Student: The site on this bacterial BrnT family toxin combines a strand, with backbone groups and aromatic rings to satisfy, and many charged side chains, mostly acidic. How does a binder cover such a surface when charges prefer to stay in water?

The target sequence is: MTFEWDEKKNAINKKKHGISFEMAVRVFLDEKRVEKLDLEHSTLEEERINIIGRVSDMLVLFVVATDRKGNTRIISARRAEKDEEEEYYENYDAR

The starting minibinder, 88 residues long, is: SLETYDVTTKTTNGEEKTYKVEAYSPEDLEEKALKLIKEVVRESGAEGVRLEYEYRDPEIKKLVNVTLTVYKDKNGEPGDIETKREIH

This is the structural model for those sequences.
């Protein structure tokens, strides 16, 4: 799996949210992750995807990425909000 | 624990060098790599530098390959650094 990002945006994200992009990519190792296509911000050549995934026993993240031909670019990452975490576990239980 | 890593740079004009970098963790290694690529591009006669290293991540237990890329901005300073990360 291959990921990319701008290091300045990574630094801003760490400062703002306390989450590094190095940590954020671990959501893609979670087979139970929830992926949602963001149609509003997607084009035919570049899909924007919102991911809710667990990176440790106590930490569920909301990650925004773009995907173009299997090249995943990390845009932002933060801790999941209560409703996003609930959605994650509702989907987890249904699987 | 302090480990030694090979960090390789290649400039856009073809200069290639391998540095022995000591670091206590993958996070420490990344900080040192970011400092190194800025130093190399600043001191290089080339317009850009690619920096590569790899490590085995103890938390996810996978091999991680990291590539940093930077070009000089219009003032000759390091521009924005792009990271590519491959997890095996």
């Amino acid at each position: 799996m291959t990921f990319e990002w701008d290091e300045k945006k990574n630094a801003i994200n760490k400062k703002k949210h306390g989450i590094s992009f190095e940590m954020a990519v671990r959501v893609f190792l979670d087979e139970k992750r929830v992926e949602k296509l963001d149609l509003e911000h997607s084009t035919l050549e570049e899909e924007r995807i919102n991911i809710i995934g667990r990176v440790s026993d106590m930490l569920v993240l909301f990650v925004v990425a773009t995907d173009r031909k299997g090249n995943t670019r990390i845009i932002s990452a933060r801790r999941a909000e209560k409703d996003e975490e609930e959605e994650y576990y509702e989907n987890y239980d249904a699987r | 624990s302090l480990e030694t890593y090979d960090v390789t740079t290649k400039t856009t004009n073809g200069e290639e060098k391998t540095y022995k970098v000591e670091a206590y963790s993958p996070e420490d290694l990344e900080e040192k790599a970011l400092k190194l690529i800025k130093e190399v591009v600043r001191e290089s006669g080339a317009e850009g530098v690619r920096l590569e290293y790899e490590y085995r991540d103890p938390e996810i237990k996978k091999l991680v390959n990291v590539t940093l890329t930077v070009y000089k901005d219009k003032n000759g300073e390091p521009g924005d650094i792009e990271t590519k990360r491959e997890i095996h």

Tutor: All structures here are predicted, and the binding outcomes are computed from their interfaces, not measured. The binder's fifth strand and the preceding loop pair, backbone to backbone, with target Met1, Phe3, Trp5 and Glu7. Its first helix and another loop also touch the target. Each variant is compared with the parent sequence, the best design so far.

Student: What does Ile87Val do in the binder's fifth strand?

Tutor: It ranks far worse. Ile87 hydrogen-bonds to the backbone of target Met1 and rests against target Phe3, whereas the valine variant cannot be placed reliably. Valine is just one carbon smaller, which suggests that hydrophobic reach matters here.

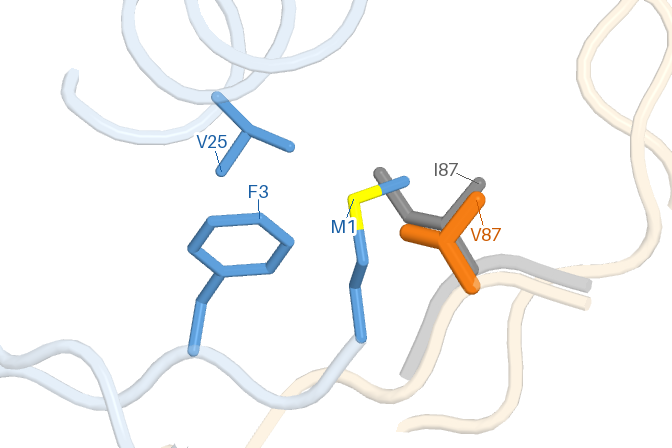
Ile87Val near target Met1, Phe3 and Val25, with the old side chain gray, the new one orange and target residues blue. Throughout, dashed lines are the polar contacts of just the one model drawn; the text goes by what most predictions agree on, which may be fewer bonds.

Student: And Ile60Leu, in a binder loop?

Tutor: That is predicted to diminish binding. Both side chains lie against target Arg26 and Leu29, so the contacts don't explain it. Branching next to the backbone may suit this loop.

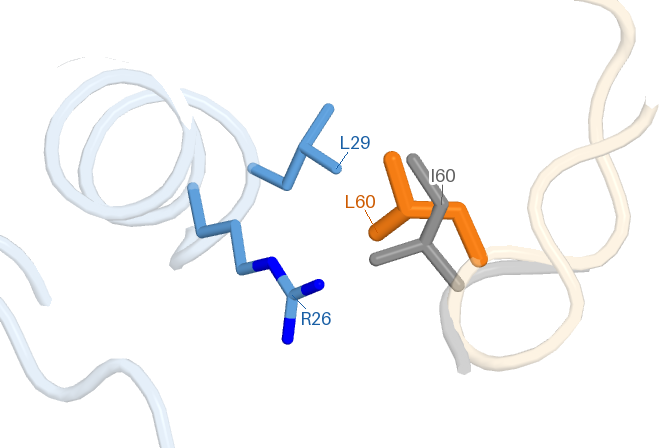
Ile60Leu beside target Arg26 and Leu29.

Student: What about Ile81Lys, just before the fifth strand?

Tutor: It ranks much worse. Ile81 meets target Glu7 through both packing and a backbone hydrogen bond, but lysine leaves no dependable model of the complex. Despite the nearby acid, this position seems to prefer a nonpolar side chain.

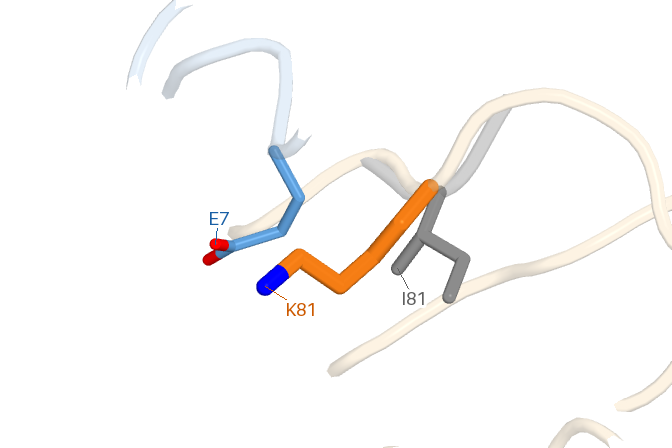
Ile81Lys laid onto the earlier design's pose, beside target Glu7.

Student: How does Asp28Glu fare in the first helix?

Tutor: It ranks better and becomes the parent sequence. Neither residue keeps steady contact with the target, although binder Lys62 now leans on target Leu29. Glutamate favors helices more than aspartate does, so the benefit may be indirect.

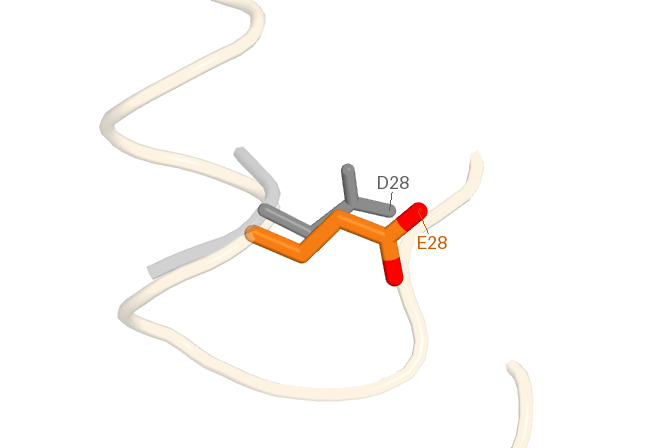
Asp28Glu, with no target residue close enough to draw.

Student: What happens with Arg85Lys in the fifth strand?

Tutor: Predicted binding diminishes sharply. Lysine keeps the backbone bond to target Phe3 and the packing against Trp5, but loses arginine's contact with target Glu22. Binder Ile60 also lets go of target Arg26, and binder Lys62 of target Leu29. Perhaps lysine's compact charge sits poorly beside the aromatic ring and shifts the interface.

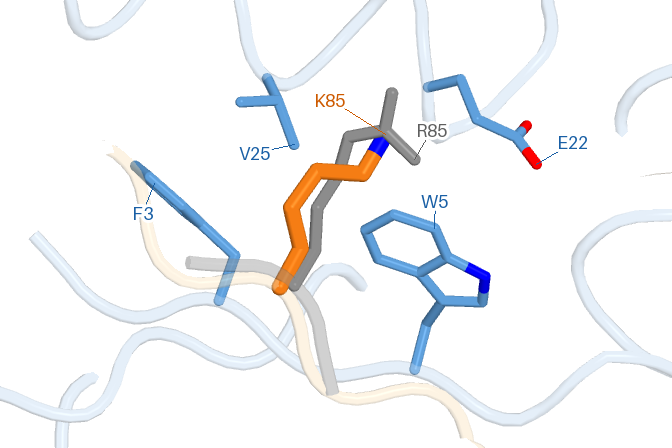
Arg85Lys among target Phe3, Trp5, Glu22 and Val25.

Student: And Thr83Phe, along the same strand?

Tutor: This variant ranks far worse. Thr83 pairs with the backbone of target Trp5, nestles against Trp5 and Glu7, and hydrogen-bonds to Glu7. With phenylalanine the binder's placement becomes uncertain, probably because the ring is too bulky.

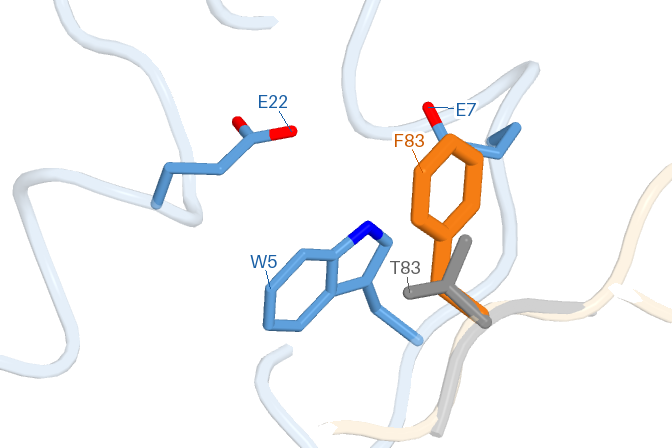
Thr83Phe laid onto the earlier design's pose, near target Trp5, Glu7 and Glu22.

Student: What does Glu30Lys do in the first helix?

Tutor: It is predicted to boost binding and is carried forward. Glu30 presses against target Glu22, acid against acid, while lysine forms salt bridges with both target Glu7 and Glu22. Turning repulsion into attraction plausibly outweighs losses elsewhere, including the bridge from binder Glu59 to target Arg26.

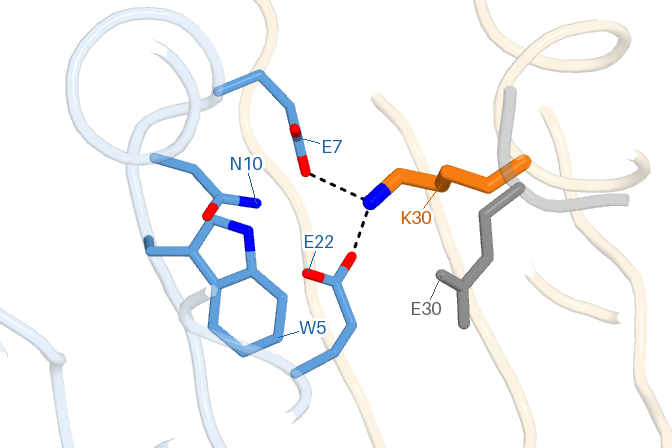
Glu30Lys with target Trp5, Glu7, Asn10 and Glu22.

Student: How about Ile60Thr + Thr83Val?

Tutor: The ranking is about the same, so the parent sequence stays. Thr60 still touches target Arg26 and Leu29. Val83 keeps the backbone pairing and packing, giving up the hydrogen bond to target Glu7. Both mutations preserve branching next to the backbone, so shape may count more than polarity, though neither is tested alone.

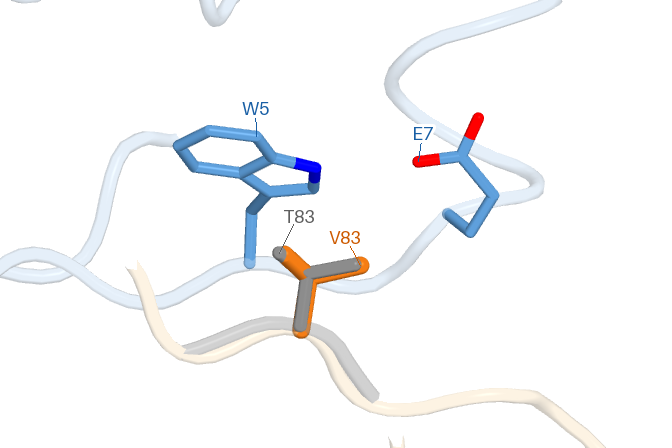
Thr83Val beside target Trp5 and Glu7.

Student: And Thr83Lys?

Tutor: It ranks far worse. Lysine retains the backbone bond and packing, and trades threonine's hydrogen bond for salt bridges with target Glu7 and Glu22. Those contacts look attractive and don't explain the drop. A long side chain may fit badly here, or compete with binder Lys30 for the same acids.

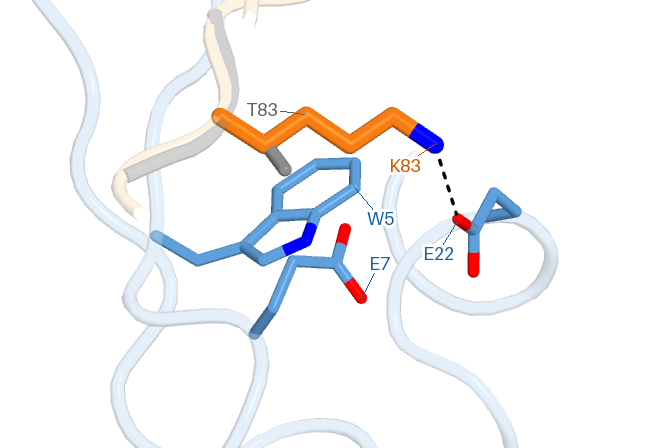
Thr83Lys near target Trp5, Glu7 and Glu22.

Student: What comes of Leu34Asn, in the first helix?

Tutor: Binding is predicted to diminish. Leucine sits against target Glu7, which asparagine only grazes. Glutamate has a nonpolar stem beneath its charge, and leucine probably covers it better.

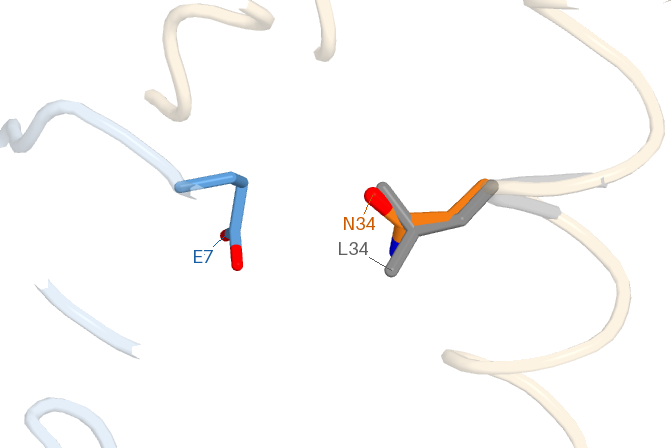
Leu34Asn beside target Glu7.

Student: What about Lys62Arg + Arg85Leu, in the fourth and fifth strands?

Tutor: The pair ranks better, and both mutations join the parent sequence. Binder residue 62 only brushes target Leu29 either way. Leu85 keeps the backbone bond to target Phe3 and the packing on Trp5 without reaching Glu22, so that contact appears dispensable. Binder Glu59 also settles against target Arg26. Leucine may suit the tryptophan ring, but this variant cannot apportion the credit.

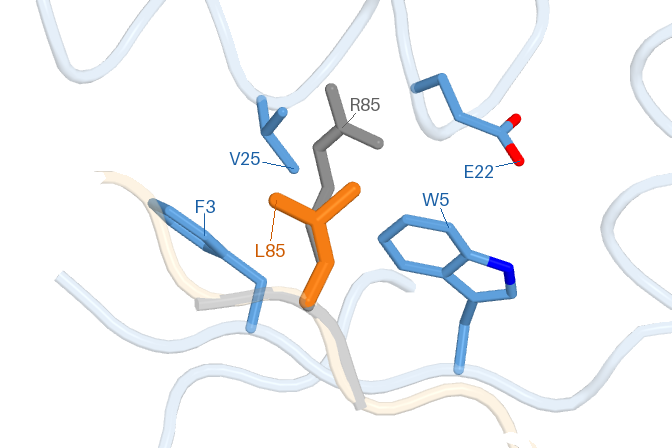
Arg85Leu among target Phe3, Trp5, Glu22 and Val25.

Student: How does Ile87Glu compare?

Tutor: It ranks worse. The backbone bond to target Met1 survives, but the packing against target Phe3 disappears. A carboxylate is presumably a poor partner for that ring.

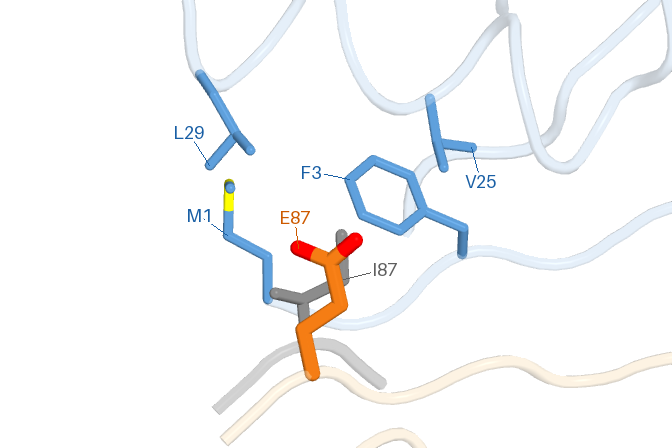
Ile87Glu near target Met1, Phe3, Val25 and Leu29.

Student: And Val41Leu + Arg62His?

Tutor: Predicted binding hardly moves, and neither is kept. Binder residue 41, in the first helix, has no lasting target contact in either form, and histidine skims target Leu29 much as arginine does. A salt bridge from binder Asp80 to target Lys8 goes missing without evident cost.

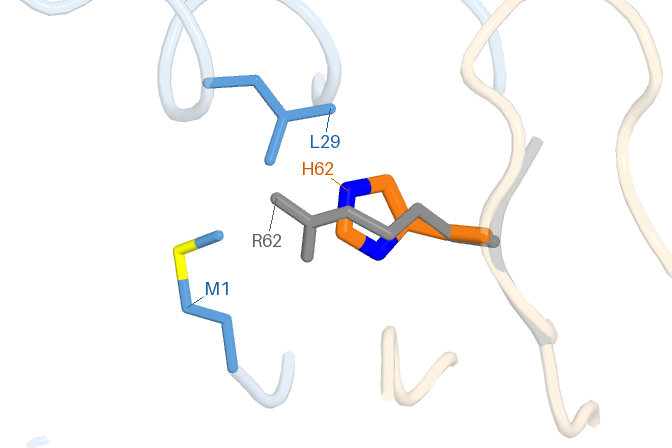
Arg62His near target Met1 and Leu29.

Student: What does Arg62Phe do?

Tutor: It ranks about level, leaving the parent sequence unchanged. The faint contact with target Leu29 fades, and binder Asp80 again loses its bridge to target Lys8. Position 62 looks peripheral and tolerant.

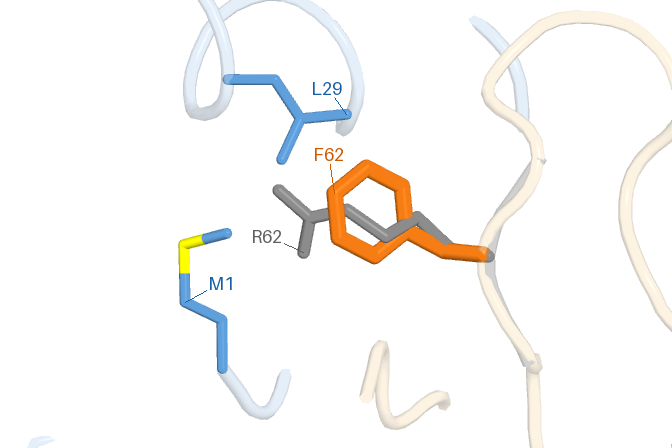
Arg62Phe with target Met1 and Leu29.

Student: What about Lys30Thr + Glu82Tyr?

Tutor: There is little change in rank, so the pair is not adopted. Thr30 forfeits the salt bridges to target Glu7 and Glu22. In the fifth strand, Glu82 bridges to target Arg73 but lies near the target acids Glu4 and Asp6. Tyrosine instead hydrogen-bonds to Glu4 and rests on Glu4 and Trp5. A loss at one position may offset a gain at the other.

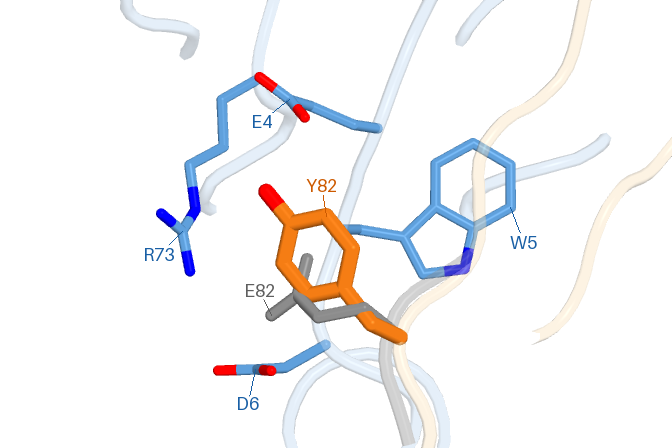
Glu82Tyr among target Glu4, Trp5, Asp6 and Arg73.

Student: And Ile81Met?

Tutor: It roughly ties with the parent sequence, which stays. Methionine preserves the backbone bond and packing with target Glu7, although binder Asp80 loses its bridge to target Lys8. Since methionine is long and flexible like lysine, the trouble with Ile81Lys is probably its charge.

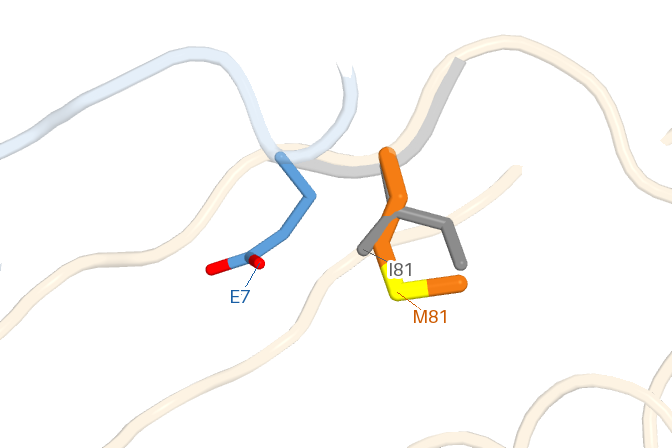
Ile81Met beside target Glu7.

Student: Which design ranks best overall?

Tutor: The one carrying Asp28Glu + Glu30Lys + Lys62Arg + Arg85Leu. It ranks far better than the start, and its interface is predicted with confidence.

Its sequence is: SLETYDVTTKTTNGEEKTYKVEAYSPEELKEKALKLIKEVVRESGAEGVRLEYEYRDPEIKRLVNVTLTVYKDKNGEPGDIETKLEIH

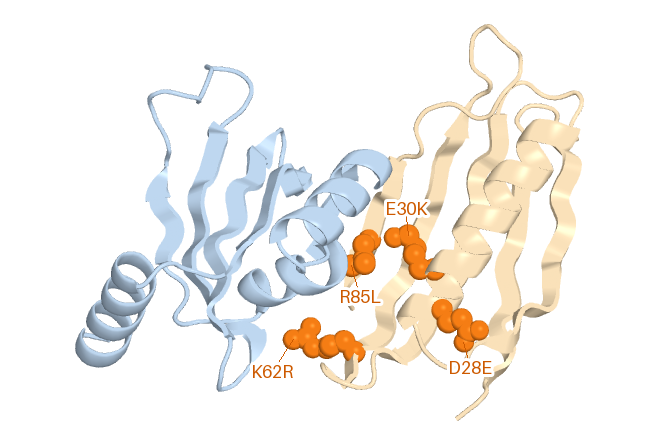
The whole final complex, with the target pale blue, the binder pale orange and side chains that differ from the start as orange spheres.

Student: So what does this target want from a binder?

Tutor: The predictions favor backbone pairing through binder positions 81, 83, 85 and 87, each with a well-fitted side chain. That means nonpolar isoleucine or methionine at 81, something small and branched like threonine at 83, and isoleucine at 87 against target Phe3. At 85 they favor leucine against target Trp5, at least alongside Arg62, though 62 itself is permissive.

Around that strand, they favor lysine at binder position 30 facing target Glu7 and Glu22, leucine at 34, isoleucine or possibly threonine at 60, and glutamate at 28, outside the interface. They disfavor an acid at 30, valine or glutamate at 87, bulk at 83, asparagine at 34, leucine at 60, and lysine at 81, 83 or 85. In these models, the target's acids are best met by a positive charge from the helix, while the pairing strand supplies shape and packing.